# A minibinder at the surface of a kinase inhibitor

The target is a protein described as a kinase inhibitor, possibly one domain of it. Its site consists mostly of loops, with a few strand residues.

Target sequence: MEKMRLTSPAFQDNGRIPARYTCDGDNMNPELRFENVPAGTKSLALVMEDPDAPNGLWVHWILWNIGPRVTTLVEQAEPREVVIGKNSWGHNQYGGPCPPSGSHRYIFRLYALDTTLDLAGTASKGQLDVAMQDHILAEASLTGLYGGG

Starting 66-residue minibinder: RSPVYLKLYEIFSGYQPGLLDDPKYAAAFDKAAEIFIEQNPEKYENLGPDFDDHAELVKLFREAAK

Structure prediction before any mutation:
């Protein structure tokens, strides 16, 4: 039984995110690879967040309505027909790791959905979560680490 | 405290809660914010906390905290 996987050629799970993908470099998304997406998937959603703050999540990148047969988001992706939602800076784009101090965890989460979502790009992470309820066929994650400097 | 300072503080402390409870880092933030505001006078009235503003402020903060 093969589980859905989210990987990157740029770093290993729980490995260091190269500076290229952070505010200390070019601030572009890393390449991401999707494997074993379940049959019946109608769309994918992707969220990058720092989950360690119990009273607040910081959303770095949020996308939905990714085509069900997409297997790769390339570096510095400009996907068409995908909804790119607002990150926690209020922008419809990737915002890379940029911790003021210390090493932070950055979790990429991939969701396989049995539907497409009718959400405008102004929707919050909370609204995405509500819209995904009862539609999630599988989840996968990839964790990267980055410390400032 | 200026409106620009307060917006910078809100985003910075939201990204890393608790960091500015340490007086060393609070002082470093104050110095970084002062430099940022001085270098970006046209943002004082309508400053939105975008990623580029955050990245510049973090750079200034790291220098001030050394």
């Amino acid at each position: 039984m093969e589980k859905m996987r989210l990987t990157s050629p740029a770093f290993q799970d729980n490995g260091r995110i190269p500076a290229r993908y952070t505010c200390d470099g070019d601030n572009m998304n890393p390449e991401l690879r999707f494997e074993n997406v379940p049959a019946g998937t109608k769309s994918l959603a992707l969220v990058m967040e720092d989950p360690d703050a119990p009273n607040g999540l910081w959303v770095h990148w949020i996308l939905w309505n990714i085509g069900p047969r997409v297997t790769t988001l390339v570096e510095q992706a400009e996907p068409r027909e995908v909804v790119i939602g607002k990150n926690s800076w209020g922008h419809n784009q990737y915002g890379g790791p940029c911790p003021p101090s210390g090493s932070h965890r950055y979790i990429f989460r991939l969701y396989a959905l049995d539907t497409t979502l009718d959400l405008a790009g102004t929707a919050s992470k909370g609204q995405l979560d509500v819209a995904m309820q009862d539609h999630i066929l599988a989840e996968a994650s990839l964790t990267g680490l980055y410390g400032g400097g | 405290r200026s409106p620009v300072y307060l917006k910078l503080y809100e985003i910075f402390s939201g990204y890393q809660p608790g960091l500015l409870d340490d007086p060393k880092y609070a002082a470093a933030f104050d110095k970084a914010a002062e430099i940022f505001i001085e270098q970006n006078p046209e943002k004082y009235e309508n400053l939105g906390p975008d990623f580029d503003d955050h990245a510049e402020l973090v750079k200034l903060f790291r220098e001030a905290a050394k």

All structures and binding effects here are computed predictions; none is measured. Each candidate makes swaps in the incumbent, the best binder so far, and they carry forward only if it ranks better.

## The third helix and its neighboring loop

How does Asp50Ser + Arg62Glu compare with the starting binder?

Result: It ranks far worse. Binder Asp50 originally touches target His91, while Arg62, in the third helix, forms a salt bridge with target Asp24 and hydrogen-bonds to the Pro99 backbone. No reliable pose emerges. Charge repulsion between glutamate and Asp24 is plausible, but neither swap is tested alone.

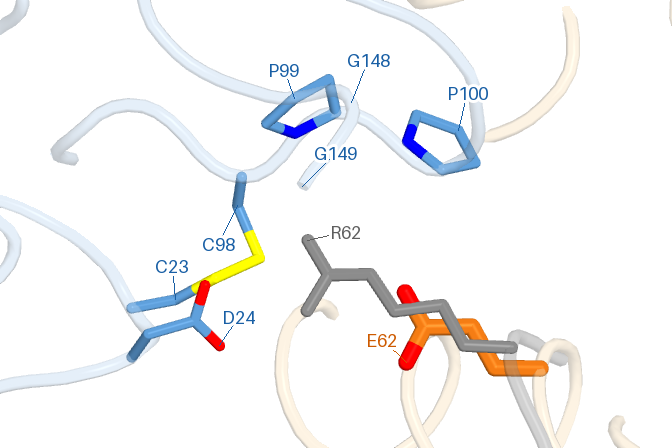
Arg62Glu, with the old side chain gray, the new one orange, and target residues including Asp24 and Pro99 blue. Each close-up shows one of several predicted models, with close polar atoms joined by dashes; the text follows the consensus of the predictions, so the two can differ.

What follows from Asp50Leu + Val58Ser?

Result: The pair is computed to be strongly unfavorable. Val58, in the third helix, rests against target Cys98 and Pro100 in the incumbent, whereas the candidate cannot be placed confidently. Polar serine may suit that nonpolar patch poorly, though losing binder Asp50 could also matter.

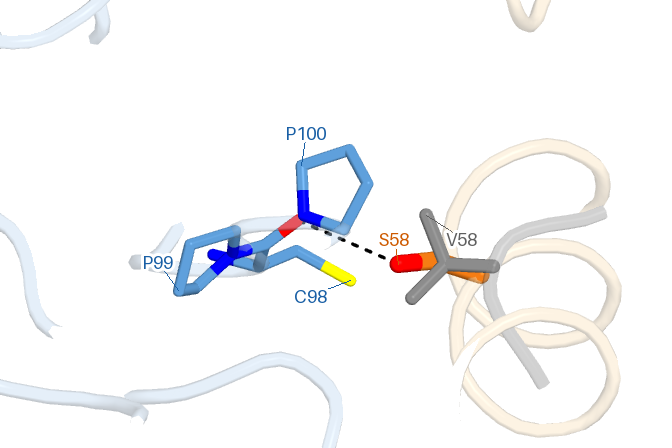
Val58Ser beside target Cys98, Pro99 and Pro100.

Where does Tyr15Met + Phe51Ser rank?

Result: About level, so the incumbent stays. Tyr15, in the first helix, hydrogen-bonds to target Tyr106 and the Cys98 backbone amid broad packing; methionine touches only target Trp58 and Trp89. Ser51 covers less surface than phenylalanine but hydrogen-bonds to target Asn27, and binder Leu47 and Gly48 now reach target His91. These gains may offset the losses.

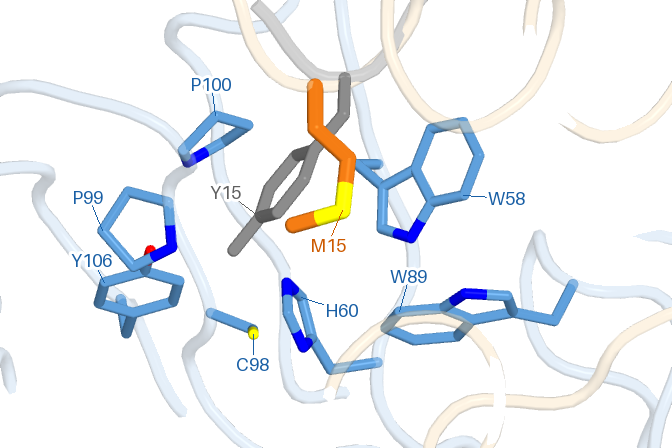
Tyr15Met among target Trp58, His60, Trp89 and Tyr106.

What does the loop swap Leu47Phe do?

Result: It ranks better and is carried forward. Neither side chain touches the target steadily. Binder Tyr15 gains contact with target His104, so the effect may be indirect.

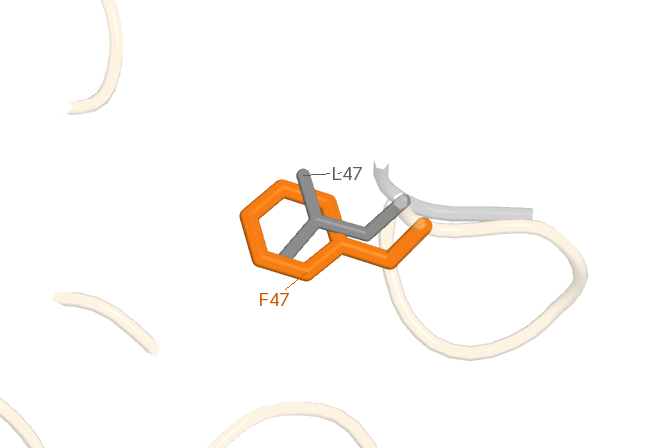
Leu47Phe, with no target residue near enough to draw.

## Position 15 in the first helix

How does Tyr15Gln + Arg62Ile fare?

Result: It ranks far below the incumbent. The swaps remove both the ring lying against target Trp58 and His60 and the salt bridge to target Asp24. No dependable pose remains, and either loss could be responsible.

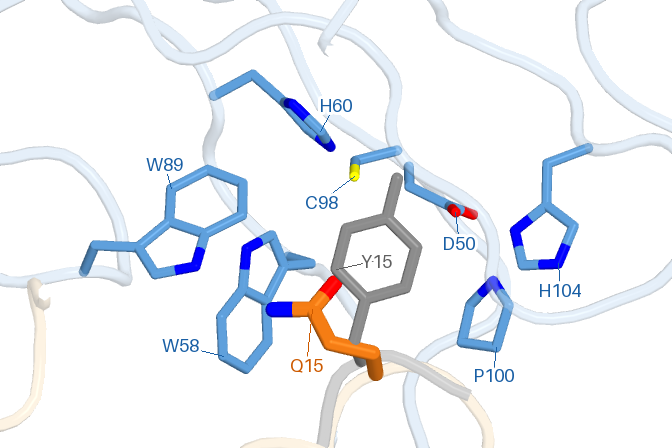
Tyr15Gln laid onto the earlier design's pose, near target Trp58, His60 and Trp89.

What is the effect of Tyr15Arg + Phe61Met?

Result: It is computed to be highly unfavorable. Both original rings, including Phe61 in the third helix, touch target Pro100. Flexible replacements may fit proline less well, but the candidate has no trustworthy pose to inspect.

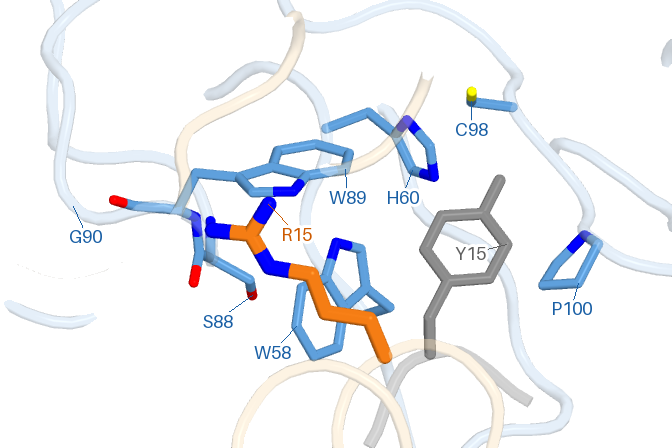
Tyr15Arg overlaid on the earlier design's pose, near target Trp58, Trp89 and Pro100.

How does Tyr15Leu rank on its own?

Result: Far worse, and its placement is uncertain. Leucine is hydrophobic but lacks tyrosine's flat ring and cannot hydrogen-bond to target Tyr106 through its side chain. Hydrophobicity alone appears insufficient here.

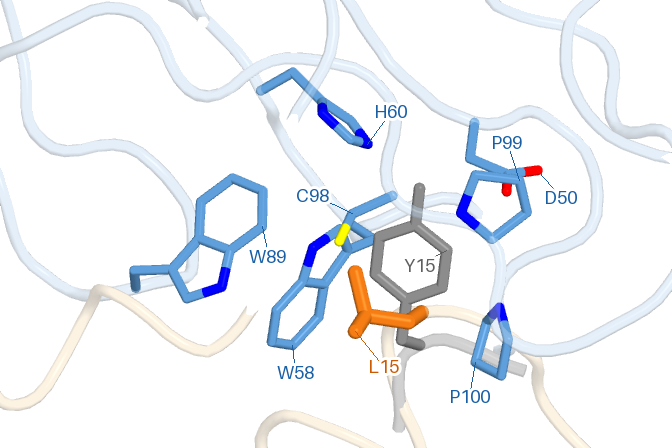
Tyr15Leu near target Trp58, His60 and Cys98.

What happens with Tyr15Phe + Phe51Tyr?

Result: This candidate ranks worse. Phe15 retains only target Trp58 and Pro100, losing tyrosine's hydrogen bonds, and binder His54 loses its bond to target Cys98. Tyr51 adds hydrogen bonds to target Asn27 and the Gly96 backbone, and binder Lys59 bonds to target Cys23, apparently without compensating fully.

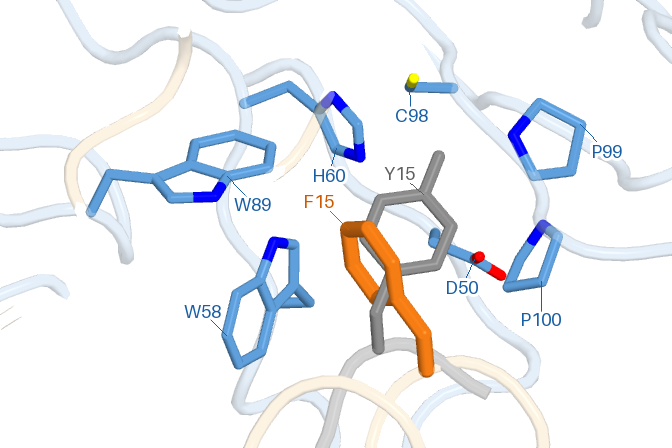
Tyr15Phe beside target Trp58, His60 and Pro100.

Where does Tyr15Glu land?

Result: It ranks much worse, with no convincing pose. Glutamate gives up tyrosine's ring contacts and may bring a negative charge too near the target's own Asp50.

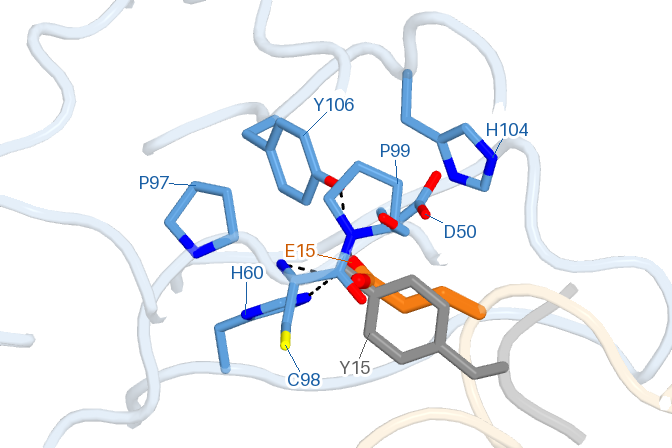
Tyr15Glu near target Asp50, His60 and Tyr106.

What does Tyr15Ala change?

Result: The swap is computed to be very unfavorable. Alanine keeps only the contact with target Trp58, and binder His54 loses its hydrogen bond to the target Cys98 backbone. A methyl group probably leaves much of tyrosine's space empty.

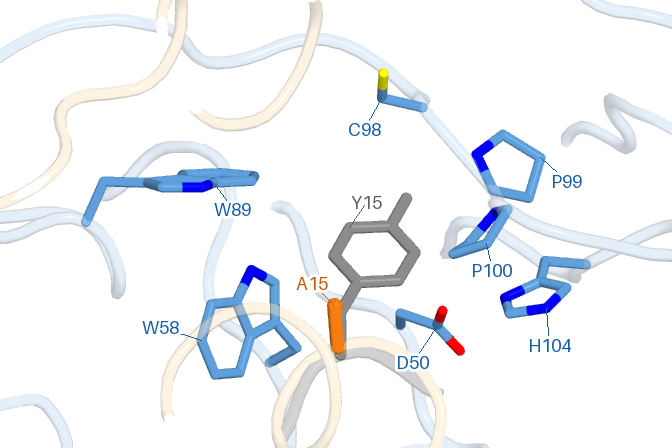
Tyr15Ala with target Trp58, Trp89 and Pro100.

## Around target Trp58 and Trp89

How does the loop swap Tyr44Asp compare?

Result: It is computed to be favorable and joins the incumbent. Neither residue has a lasting target contact. Binder His54 trades its hydrogen bond to target Cys98 for one to Trp89, but the contacts do not clearly explain the gain.

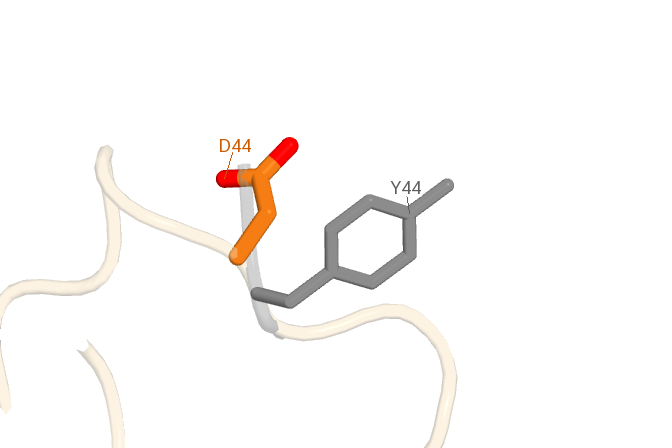
Tyr44Asp, with no target residue close enough to show.

What comes of Ile11Lys + Tyr15Arg?

Result: The pair ranks far worse. Position 11, in the first helix, still touches target Trp58. Arg15 touches it too and forms a salt bridge with target Asp50, but loses tyrosine's other contacts. The new charge pair seems a poor substitute, although lysine may share the blame.

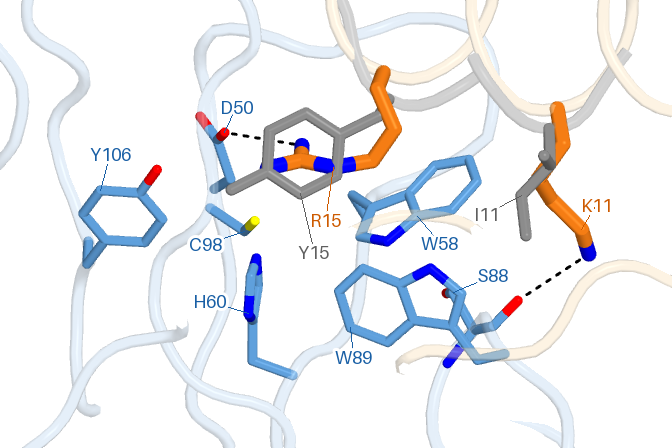
Ile11Lys + Tyr15Arg near target Asp50, Trp58 and Tyr106.

Where does Phe12Leu + His54Phe rank?

Result: Better, making it the new incumbent. Leu12 preserves the first helix's contact with target Pro100. In the third helix, Phe54 gives up histidine's hydrogen bond to target Trp89 but lies against both Trp89 and Cys98. A nonpolar ring may suit that surface, though the swaps are not separated here.

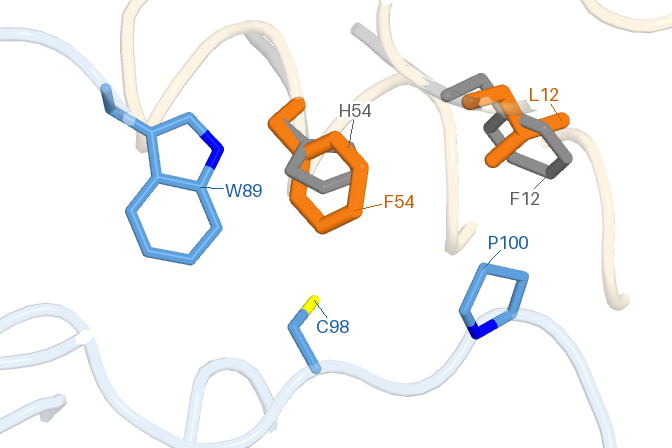
Phe12Leu + His54Phe with target Trp89, Cys98 and Pro100.

How does Gly14Ser + Phe51Tyr fare?

Result: The pair is computed to be favorable, and both swaps are kept. Gly14, in the first helix, only grazes the target, whereas Ser14 makes a backbone hydrogen bond to target Trp58. Tyr51 keeps most of phenylalanine's packing, loses target Cys98 and hydrogen-bonds to the Gly96 backbone. Either new bond could contribute.

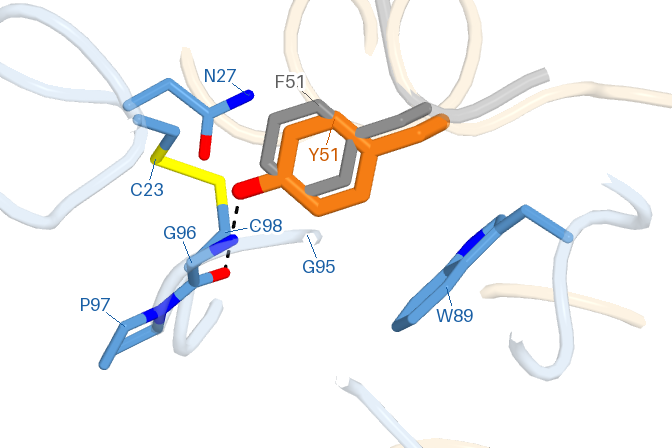
Phe51Tyr beside target Cys23, Asn27, Trp89 and Gly96.

## Along the target loop from Gly95 to Ser101

What does Gln16Phe + Tyr25Ala do?

Result: It ranks much worse. Binder loop residue Gln16 hydrogen-bonds to target His104 and the Ser101 backbone; phenylalanine touches target Pro100 and His104 but makes neither bond. Ala25, in the second helix, loses a glancing contact with target Ser101. Lost hydrogen bonds or altered packing within the binder could explain the drop.

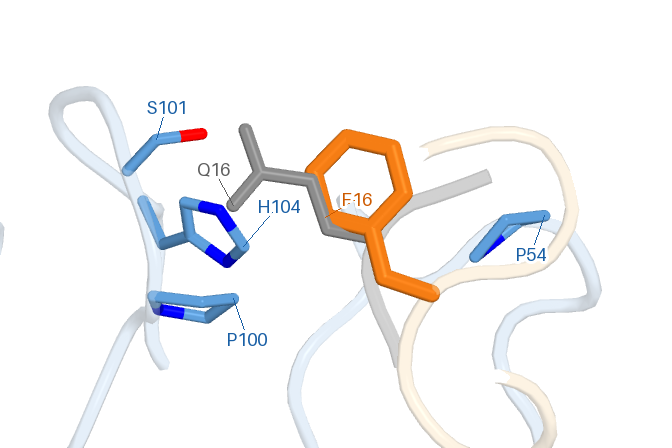
Gln16Phe near target Pro100, Ser101 and His104.

What is the outcome of Leu12Phe + Tyr51Phe?

Result: Restoring these starting residues is computed to be strongly unfavorable. Position 12 still meets target Pro100, but position 51 loses its hydrogen bond to target Gly96, and binder Lys59 leaves target Cys23. This suggests a role for the hydroxyl without isolating it.

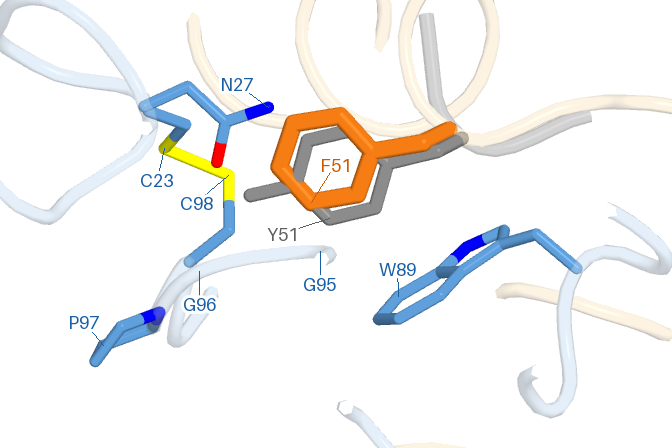
Tyr51Phe beside target Cys23, Gly96 and Cys98.

How does Tyr51Leu + Phe61Tyr compare?

Result: The candidate ranks far worse. Leu51 keeps target Trp89 and Gly95 and reaches Gln93, but loses Cys23, Asn27 and Gly96. Tyr61 still touches target Pro100. Leucine may be too short to span the patch, though an effect of Tyr61 cannot be excluded.

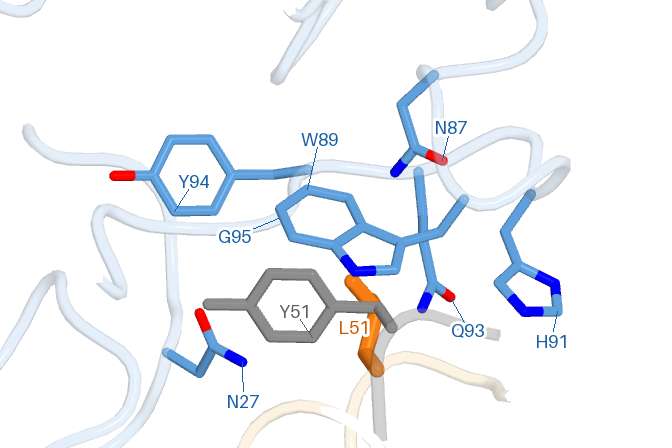
Tyr51Leu near target Trp89, Gln93 and Gly95.

What happens with Gln16Arg?

Result: It is computed to be unfavorable. Arginine preserves the hydrogen bonds to target Ser101 and His104, yet binder Tyr15 loses contact with target His60 and Trp89. The longer side chain may disturb its neighbor.

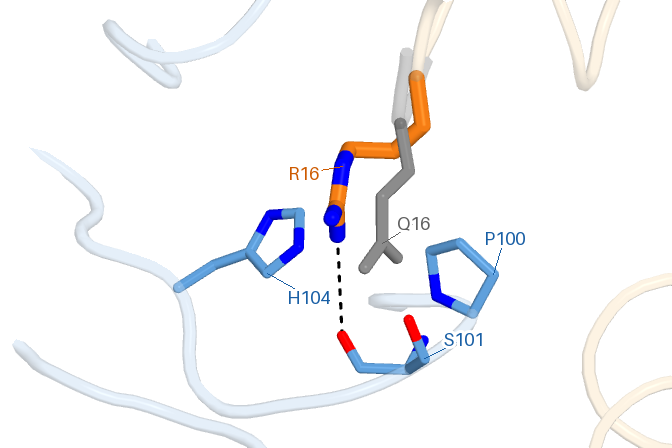
Gln16Arg with target Pro100, Ser101 and His104.

Where does Phe54Ser rank?

Result: Far worse than the incumbent. Serine touches target Trp89 but no longer Cys98, and binder Arg62 loses its hydrogen bond to target Pro99. This single swap suggests that a ring's bulk matters at position 54.

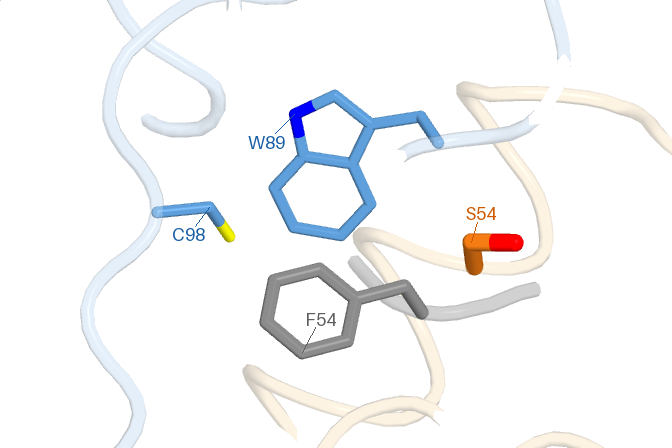
Phe54Ser beside target Trp89 and Cys98.

## The whole interface

The best design carries Phe12Leu + Gly14Ser + Tyr44Asp + Leu47Phe + Phe51Tyr + His54Phe. It ranks far better than the start, and its interface is predicted with confidence.

Final sequence: RSPVYLKLYEILSSYQPGLLDDPKYAAAFDKAAEIFIEQNPEKDENFGPDYDDFAELVKLFREAAK

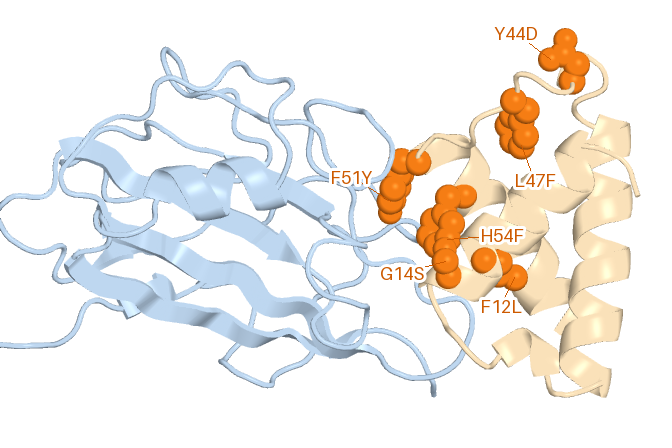
The final complex, with the target pale blue, the binder pale orange and side chains that differ from the start as orange spheres.

The predictions favor aromatic packing supported by hydrogen bonds. They prefer tyrosine at binder position 15, against target Trp58, Trp89 and Pro100 and bonded to His60 and Tyr106. They also favor glutamine at 16 for target Ser101 and His104, tyrosine at 51 for the target Gly96 backbone, and phenylalanine at 54 for target Trp89 and Cys98.

Nonpolar binder residues Leu12, Val58 and Phe61 surround target Pro100, and binder Arg62 pairs with target Asp24, though these positions are changed only in paired swaps. Binder Asp44 and Phe47 are favored without steady target contact.

The predictions argue against alanine, leucine or a charge at 15, phenylalanine or arginine at 16, and serine at 54, with some of that evidence coming from pairs. Methionine at 15 is tolerated alongside serine at 51, but brings no predicted gain.